# Side-chain swaps in a minibinder against ribonuclease VapC

A cysteine on a loop marks this site on ribonuclease VapC from Cyanobacteriota. Beside it, the target's helices present a patch of nonpolar side chains interspersed with charged ones. All structures and binding outcomes described here came from computation, and none was measured.

Target sequence: MLDTNAMSALLKCRSPRLDAWVRDQRCCLSAIVVAEIRYGLEKLPAATRLQELAEATLETLEILPWSEACARIYGRLRADLERHGKPLAAMDLLIASHALSEGCALVTADQAFANVDELTLEAW

Starting binder, 75 residues: REDEVLRLADSPGISDEARDIARRAIRQIREDPGDTRALKNFRWETARQFVKEGDNPDIDRLLQALIEVISSYLQ

In silico complex, binder last:
């Protein structure tokens, strides 16, 4: 599962490794990440080539809905991290809970996700 | 339409990468136009190449024409 920064790097054509994962259909997206990408595209209406790449990418990757199962994990995760003084930003909590719910590795370069003990992290 | 894409791909100003994508995509359309997953992958490859090569008008014309053809089969 790609985080927002990994998805941005993919759209900027900065990683052959991310390209290979898309080509092999080995990655997916949370609807939360898609929401962030859609927001970023609305801020860049003149970037026509980037818009085309983003649409093609979003139609190629599996987009997973954020469910009540994610919400149960989110509640536990948020409370546990706050109890240990290691809070995540709300957006990162939504993404981390989704990856845990699906049993996916999270593709990220953000070390804050290392605070989530059960989460498998992949670098790109 | 597929013939126009192939004609544009054969032009001397076209990169090897853009030519290869165009030829493979048209072959996929001719052999199995119902393979939606394969066509989406070719549209992704074409759009990615468009971002990488977007300052050559001949390559731009090819890649735009190719996106339009692929998208017509995904409708």
């Amino acid at each position: 599962m790609l985080d927002t920064n990994a998805m941005s790097a993919l759209l900027k054509c900065r990683s052959p490794r991310l390209d290979a994962w898309v080509r092999d259909q080995r990655c997916c997206l949370s609807a939360i990440v898609v929401a962030e990408i859609r927001y970023g595209l609305e801020k860049l209406p003149a970037a026509t080539r980037l818009q085309e790449l983003a649409e093609a990418t979003l139609e190629t990757l599996e987009i997973l809905p954020w469910s009540e199962a994610c919400a149960r994990i989110y509640g536990r995760l948020r409370a546990d991290l706050e109890r240990h003084g290691k809070p995540l930003a709300a957006m990162d909590l939504l993404i981390a809970s989704h990856a845990l719910s699906e049993g996916c590795a999270l593709v990220t370069a953000d070390q804050a996700f290392a605070n989530v003990d059960e989460l498998t992290l992949e670098a790109w | 339409r597929e013939d126009e894409v192939l004609r544009l791909a054969d032009s001397p100003g076209i990169s090897d990468e853009a030519r290869d994508i165009a030829r493979r995509a048209i072959r996929q359309i001719r052999e199995d136009p119902g393979d939606t997953r394969a066509l989406k992958n070719f549209r992704w490859e074409t759009a990615r190449q468009f971002v990488k090569e977007g300052d050559n008008p001949d390559i731009d014309r090819l890649l735009q024409a190719l996106i339009e053809v692929i998208s017509s089969y995904l409708q």

The starting binder met the target mainly through helix 3, with further contacts from the following loop and helix 4. It served as the first running best. Below, target residues are always labelled as such, and all others belong to the binder.

## 1. R43H/R48L

Relative to the running best, R43H/R48L was predicted to bind about the same. R43 had formed a salt bridge with target E59, whereas H43 hydrogen-bonded to target E52 and E59 and touched target A56. L48 gave up the arginine's salt bridge to target D19 and its contact with target C13, but reached target L53 and removed a positive charge from beside target R23. K52 now paired with target D19. Gains and losses may have cancelled, and neither swap was kept.

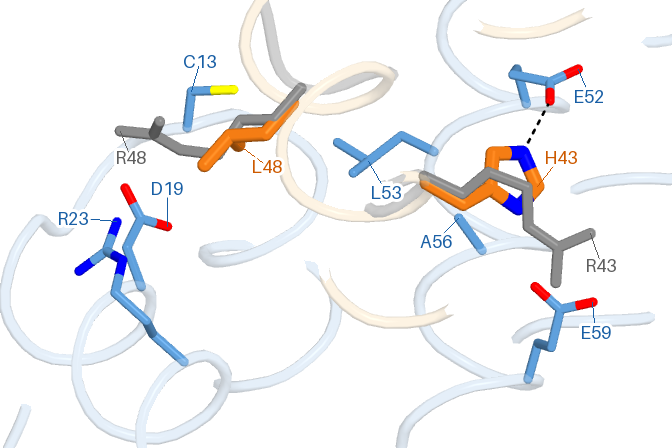
R43H/R48L among target C13, D19, R23, E52, L53 and E59, with old side chains gray, new ones orange and target residues blue. Each close-up shows one of several predicted models, with close polar atoms joined by dashes; only those that persist from model to model count as bonds in the text.

## 2. W44D/D60E

In the model, W44D/D60E appeared to leave the binder far worse at binding the target. W44 had rested against target D19, V22, A56 and T57, hydrogen-bonding to the last, while D60 had paired with target R49. The mutant could not be placed reliably on the target, so its contacts were unknown. Replacing a large ring with a small acid on a partly nonpolar surface was a plausible cause, but the two swaps were not separated. Both were dropped.

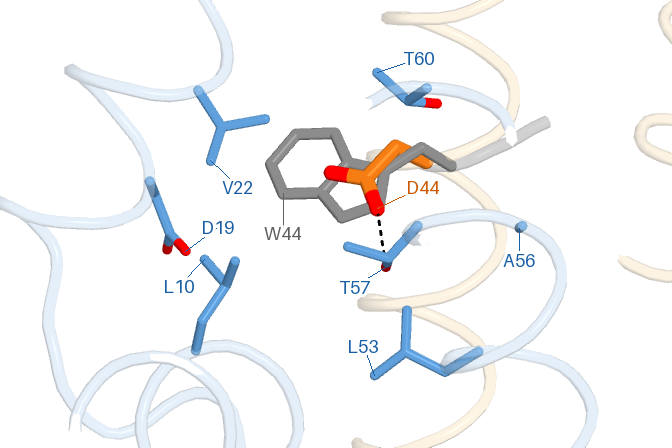
W44D with target D19, V22, A56 and T57.

## 3. N41L

N41L was predicted to leave the binder gripping the target far more tightly. The asparagine had only grazed target R23, Q25 and T60, whereas leucine settled against target V22 and T60. It probably extended the nonpolar contact made by W44, one turn along helix 3, without burying a polar amide. This mutant became the running best.

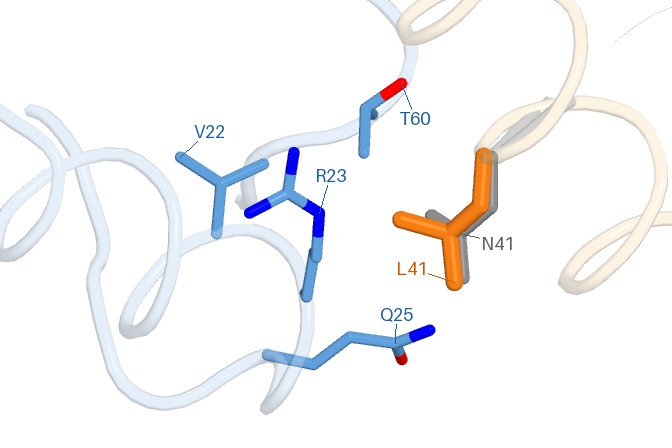
N41L with target V22, R23, Q25 and T60.

## 4. G54Q

Introducing G54Q gave no real shift in computed binding. In the loop after helix 3, glycine had made a backbone hydrogen bond to target R49, and glutamine lay against that arginine instead. One modest contact seemed to have replaced another, and G54 stayed.

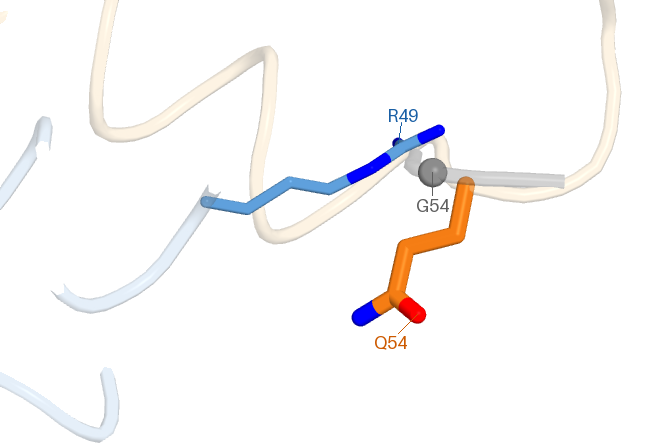
G54Q beside target R49.

## 5. W44F/F50I

According to the prediction, W44F/F50I made the binder worse at holding the target. F44 found nonpolar contacts with target L10, V22, L53 and T57, but lacked the ring NH through which tryptophan had bonded to target T57. I50 leaned on target R49 as F50 had, and the salt bridge from D60 to that arginine disappeared. The missing hydrogen bond may have mattered, though this mutant alone could not divide the blame. Neither swap was carried forward.

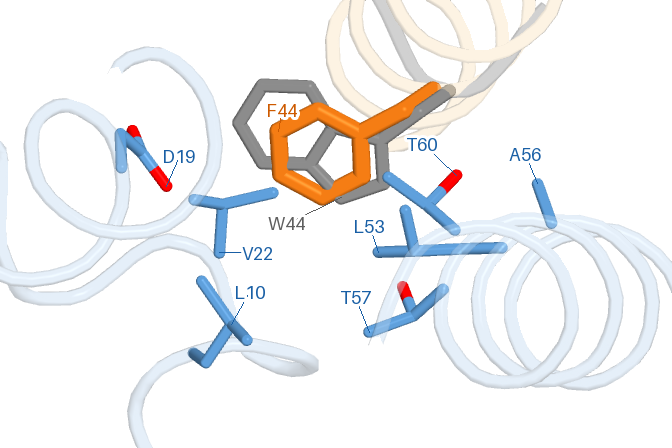
W44F with target L10, V22, L53 and T57.

## 6. R37K

Compared with the running best, R37K was expected to bind about equally well. Lysine kept the arginine's contact with target Q25, a loop residue, but not its hydrogen bond. The backbone bond from G54 to target R49 also went. Neither bond seemed to contribute much, and R37 was retained.

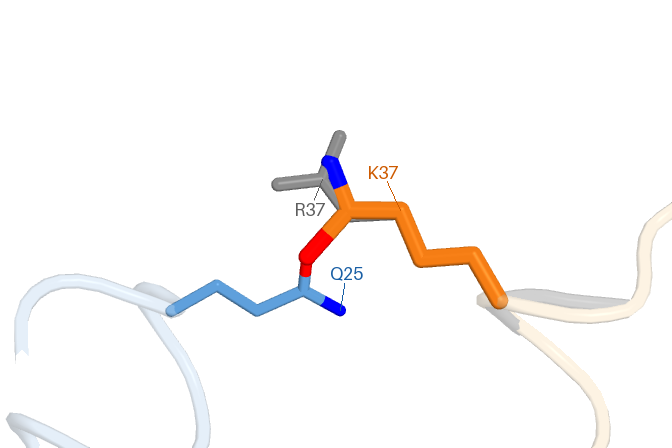
R37K beside target Q25.

## 7. L41K

As modelled, L41K left the binder worse at binding the target. Lysine abandoned the leucine's contacts with target V22 and T60, lying instead against target Q25 and hydrogen-bonding to the backbone of target R23. The new polar contact apparently did not repay the lost nonpolar packing, so L41 stayed.

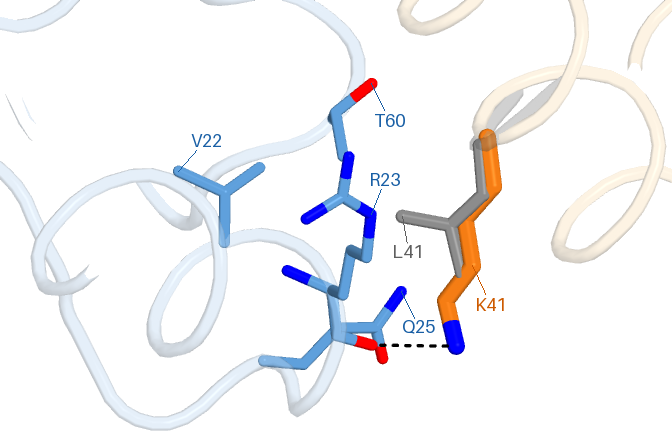
L41K with target V22, R23, Q25 and T60.

## 8. L41E

L41E was predicted to leave the binder attached far less tightly. Glutamate also lost the packing against target V22 and T60, offering only a hydrogen bond to target Q25. With asparagine, lysine and glutamate all behind leucine, the position appeared to call for a nonpolar side chain. The swap was discarded.

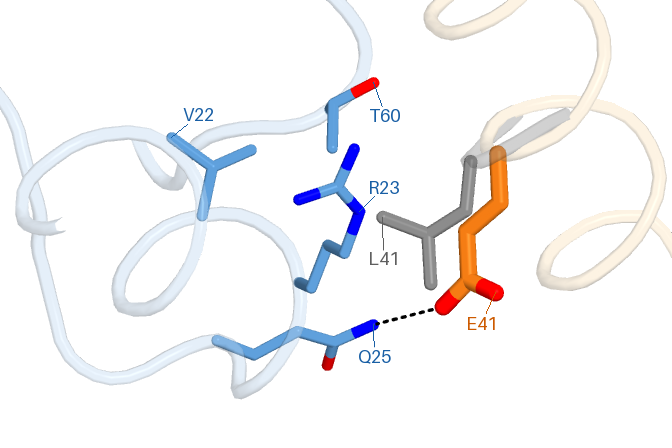
L41E with target V22, R23, Q25 and T60.

## 9. R37M

Introducing R37M brought an improvement in predicted binding. Methionine lay against target Q25 without the arginine's hydrogen bond, and K40 gained a hydrogen bond to the backbone of target E59. Lysine had made the same contact at position 37 to no benefit, so an uncharged side chain may have been easier to shield from water there. The running best now carried R37M/N41L.

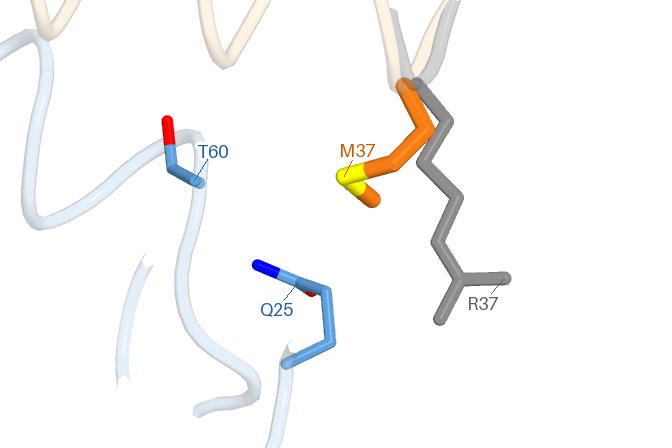
R37M with target Q25 and T60.

## 10. W44H

In the model, W44H appeared to make the binder far worse at binding the target. Histidine preserved the hydrogen bond to target T57 and still touched target V22, but no longer reached target D19, R23 or A56. Next door, E45 lost a salt bridge to target R23. The hydrogen bond alone therefore seemed insufficient without the breadth of tryptophan's double ring. W44 was kept.

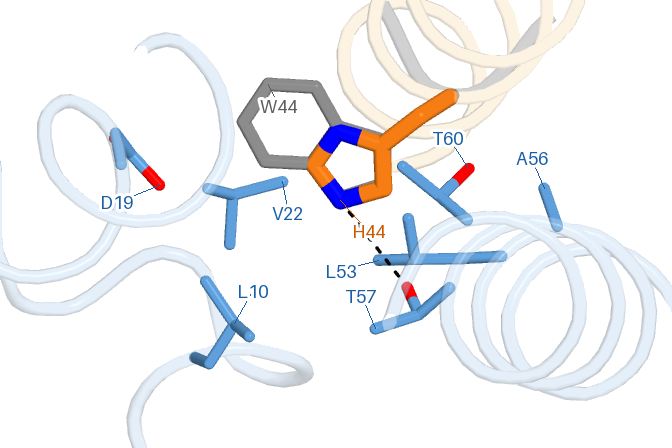
W44H with target D19, V22, A56 and T57.

## 11. F50I

According to the prediction, F50I alone made the binder no better or worse at holding the target. Both side chains rested on target R49, suggesting that this contact did not need an aromatic ring. The result also pointed to W44F as the likelier liability in mutant 5, although that mutant lacked M37. The running best was unchanged.

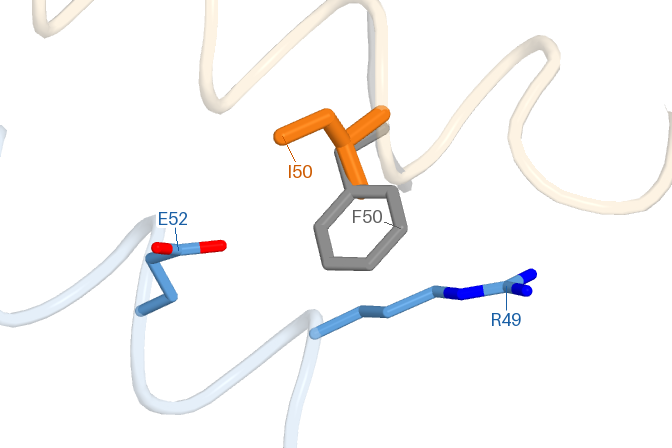
F50I with target R49 and E52.

## 12. F50I/K52I

Relative to the running best, F50I/K52I was predicted to bind better. I50 still met target R49, and I52 touched target C13 as the lysine had. Since F50I alone had been neutral, the gain probably came from K52I, by itself or in combination. Cysteine is fairly hydrophobic and may suit isoleucine better than a charged neighbour.

The mutant came out ahead despite losing the D60 salt bridge to target R49 and the W44 contact with target A56. Both swaps joined the running best.

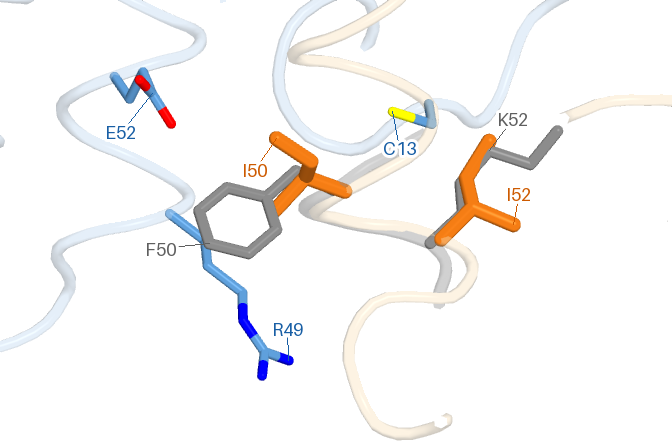
F50I/K52I with target C13, R49 and E52.

## 13. V51E

V51E was expected to leave the binder holding the target less tightly. Valine had nestled among target C13, R49 and L53. Glutamate kept the contacts with target C13 and L53, but lost target R49 and formed no salt bridge to it. A charge against two nonpolar residues was the likely cost, and V51 stayed.

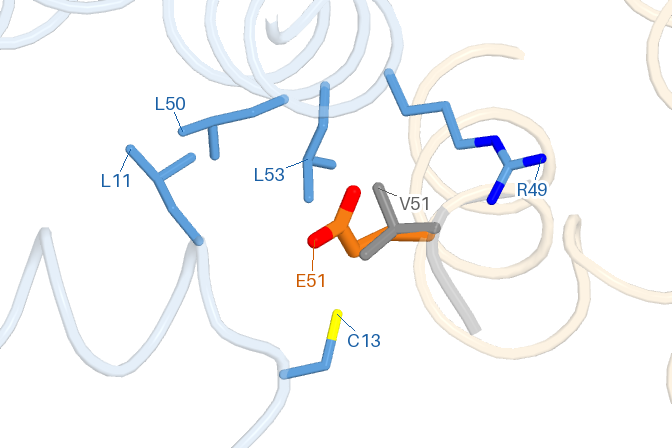
V51E with target C13, R49 and L53.

## 14. E45A

Introducing E45A produced a large decline in computed binding. Glutamate had formed a salt bridge with target R23, whereas alanine made no consistent contact. The effect spread: W44 lost its hydrogen bond to target T57, G54 its bond to target R49, and I67 its contact with target E52. The charge pair may have helped seat the whole binder, perhaps also offsetting the repulsion between R48 and target R23. E45 was retained.

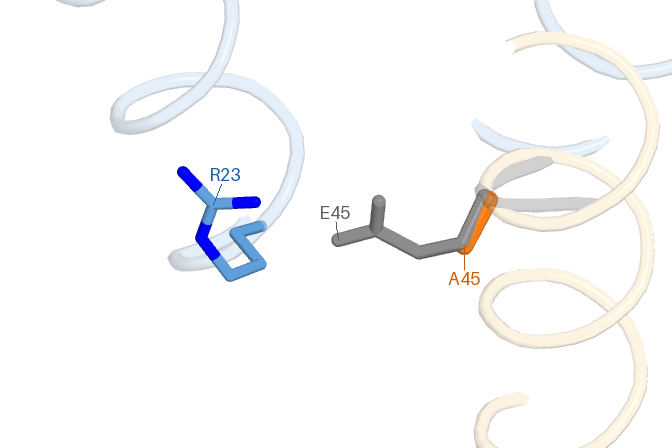
E45A beside target R23.

## 15. A47L/I67M

According to the prediction, A47L/I67M weakened the binder's hold on the target. L47 touched target E52 and L53 just as alanine had, adding bulk but no new partners. On helix 4, M67 did not maintain the isoleucine's contact with target E52. Either crowding at position 47 or the lost contact could have been responsible, and both swaps were dropped.

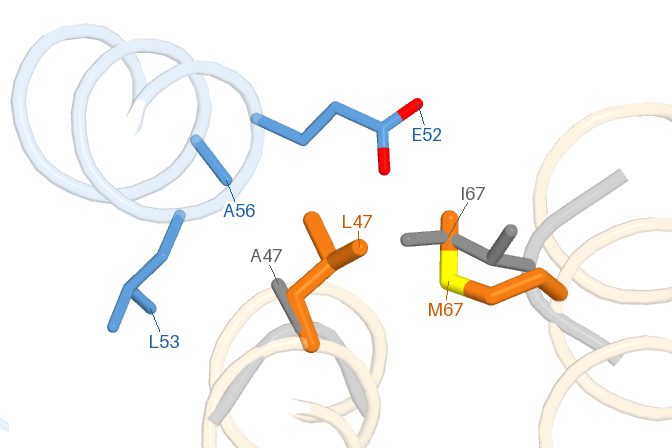
A47L/I67M with target E52, L53 and A56.

## 16. W44H

Against a running best that now included F50I/K52I, W44H was predicted to bind worse. Histidine bonded to target T57 and touched target V22 and A56, but lacked the tryptophan's reach to target D19 and R23. Once again the salt bridge from E45 to target R23 disappeared. The penalty was smaller than in mutant 10, a difference the contacts did not clearly explain. W44 stayed.

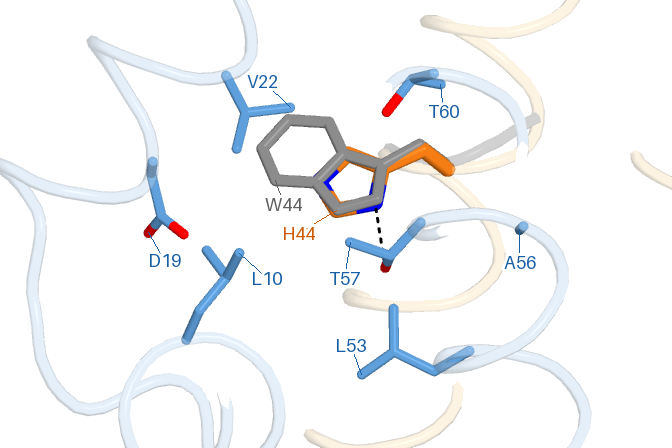
W44H with target D19, V22, A56 and T57.

## What the target wants from a binder

The best design overall carried R37M/N41L/F50I/K52I and was predicted to bind far better than the start, with a confidently modelled interface.

Final sequence: REDEVLRLADSPGISDEARDIARRAIRQIREDPGDTMALKLFRWETARQIVIEGDNPDIDRLLQALIEVISSYLQ

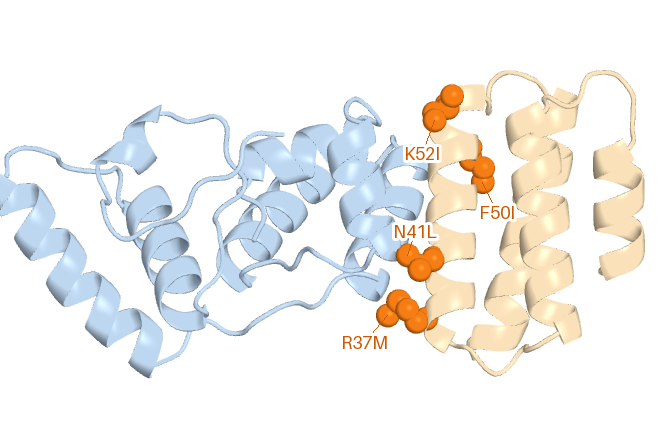
The whole final complex, with the target pale blue, the binder pale orange and side chains that differ from the start as orange spheres.

The predictions favored a helix 3 built around tryptophan at position 44, which combined broad packing with a hydrogen bond to target T57. They also favored leucine at 41 against target V22 and T60, and glutamate at 45 paired with target R23. Further out, nonpolar side chains did best: methionine at 37 beside target Q25, and valine at 51 and isoleucine at 52 around target C13.

Positions 50 and 54, both facing target R49, tolerated the swaps tried. Salt bridges from R43, R48 and D55 to target E59, D19 and R49, respectively, were also present in the final model, although the two binder arginines had been replaced together at no clear cost.

The predictions argued against polar or charged side chains at 41, an acid at 51, smaller side chains at 44 and removal of the acid at 45. More tentatively, they favored keeping a small residue at 47 together with isoleucine at 67.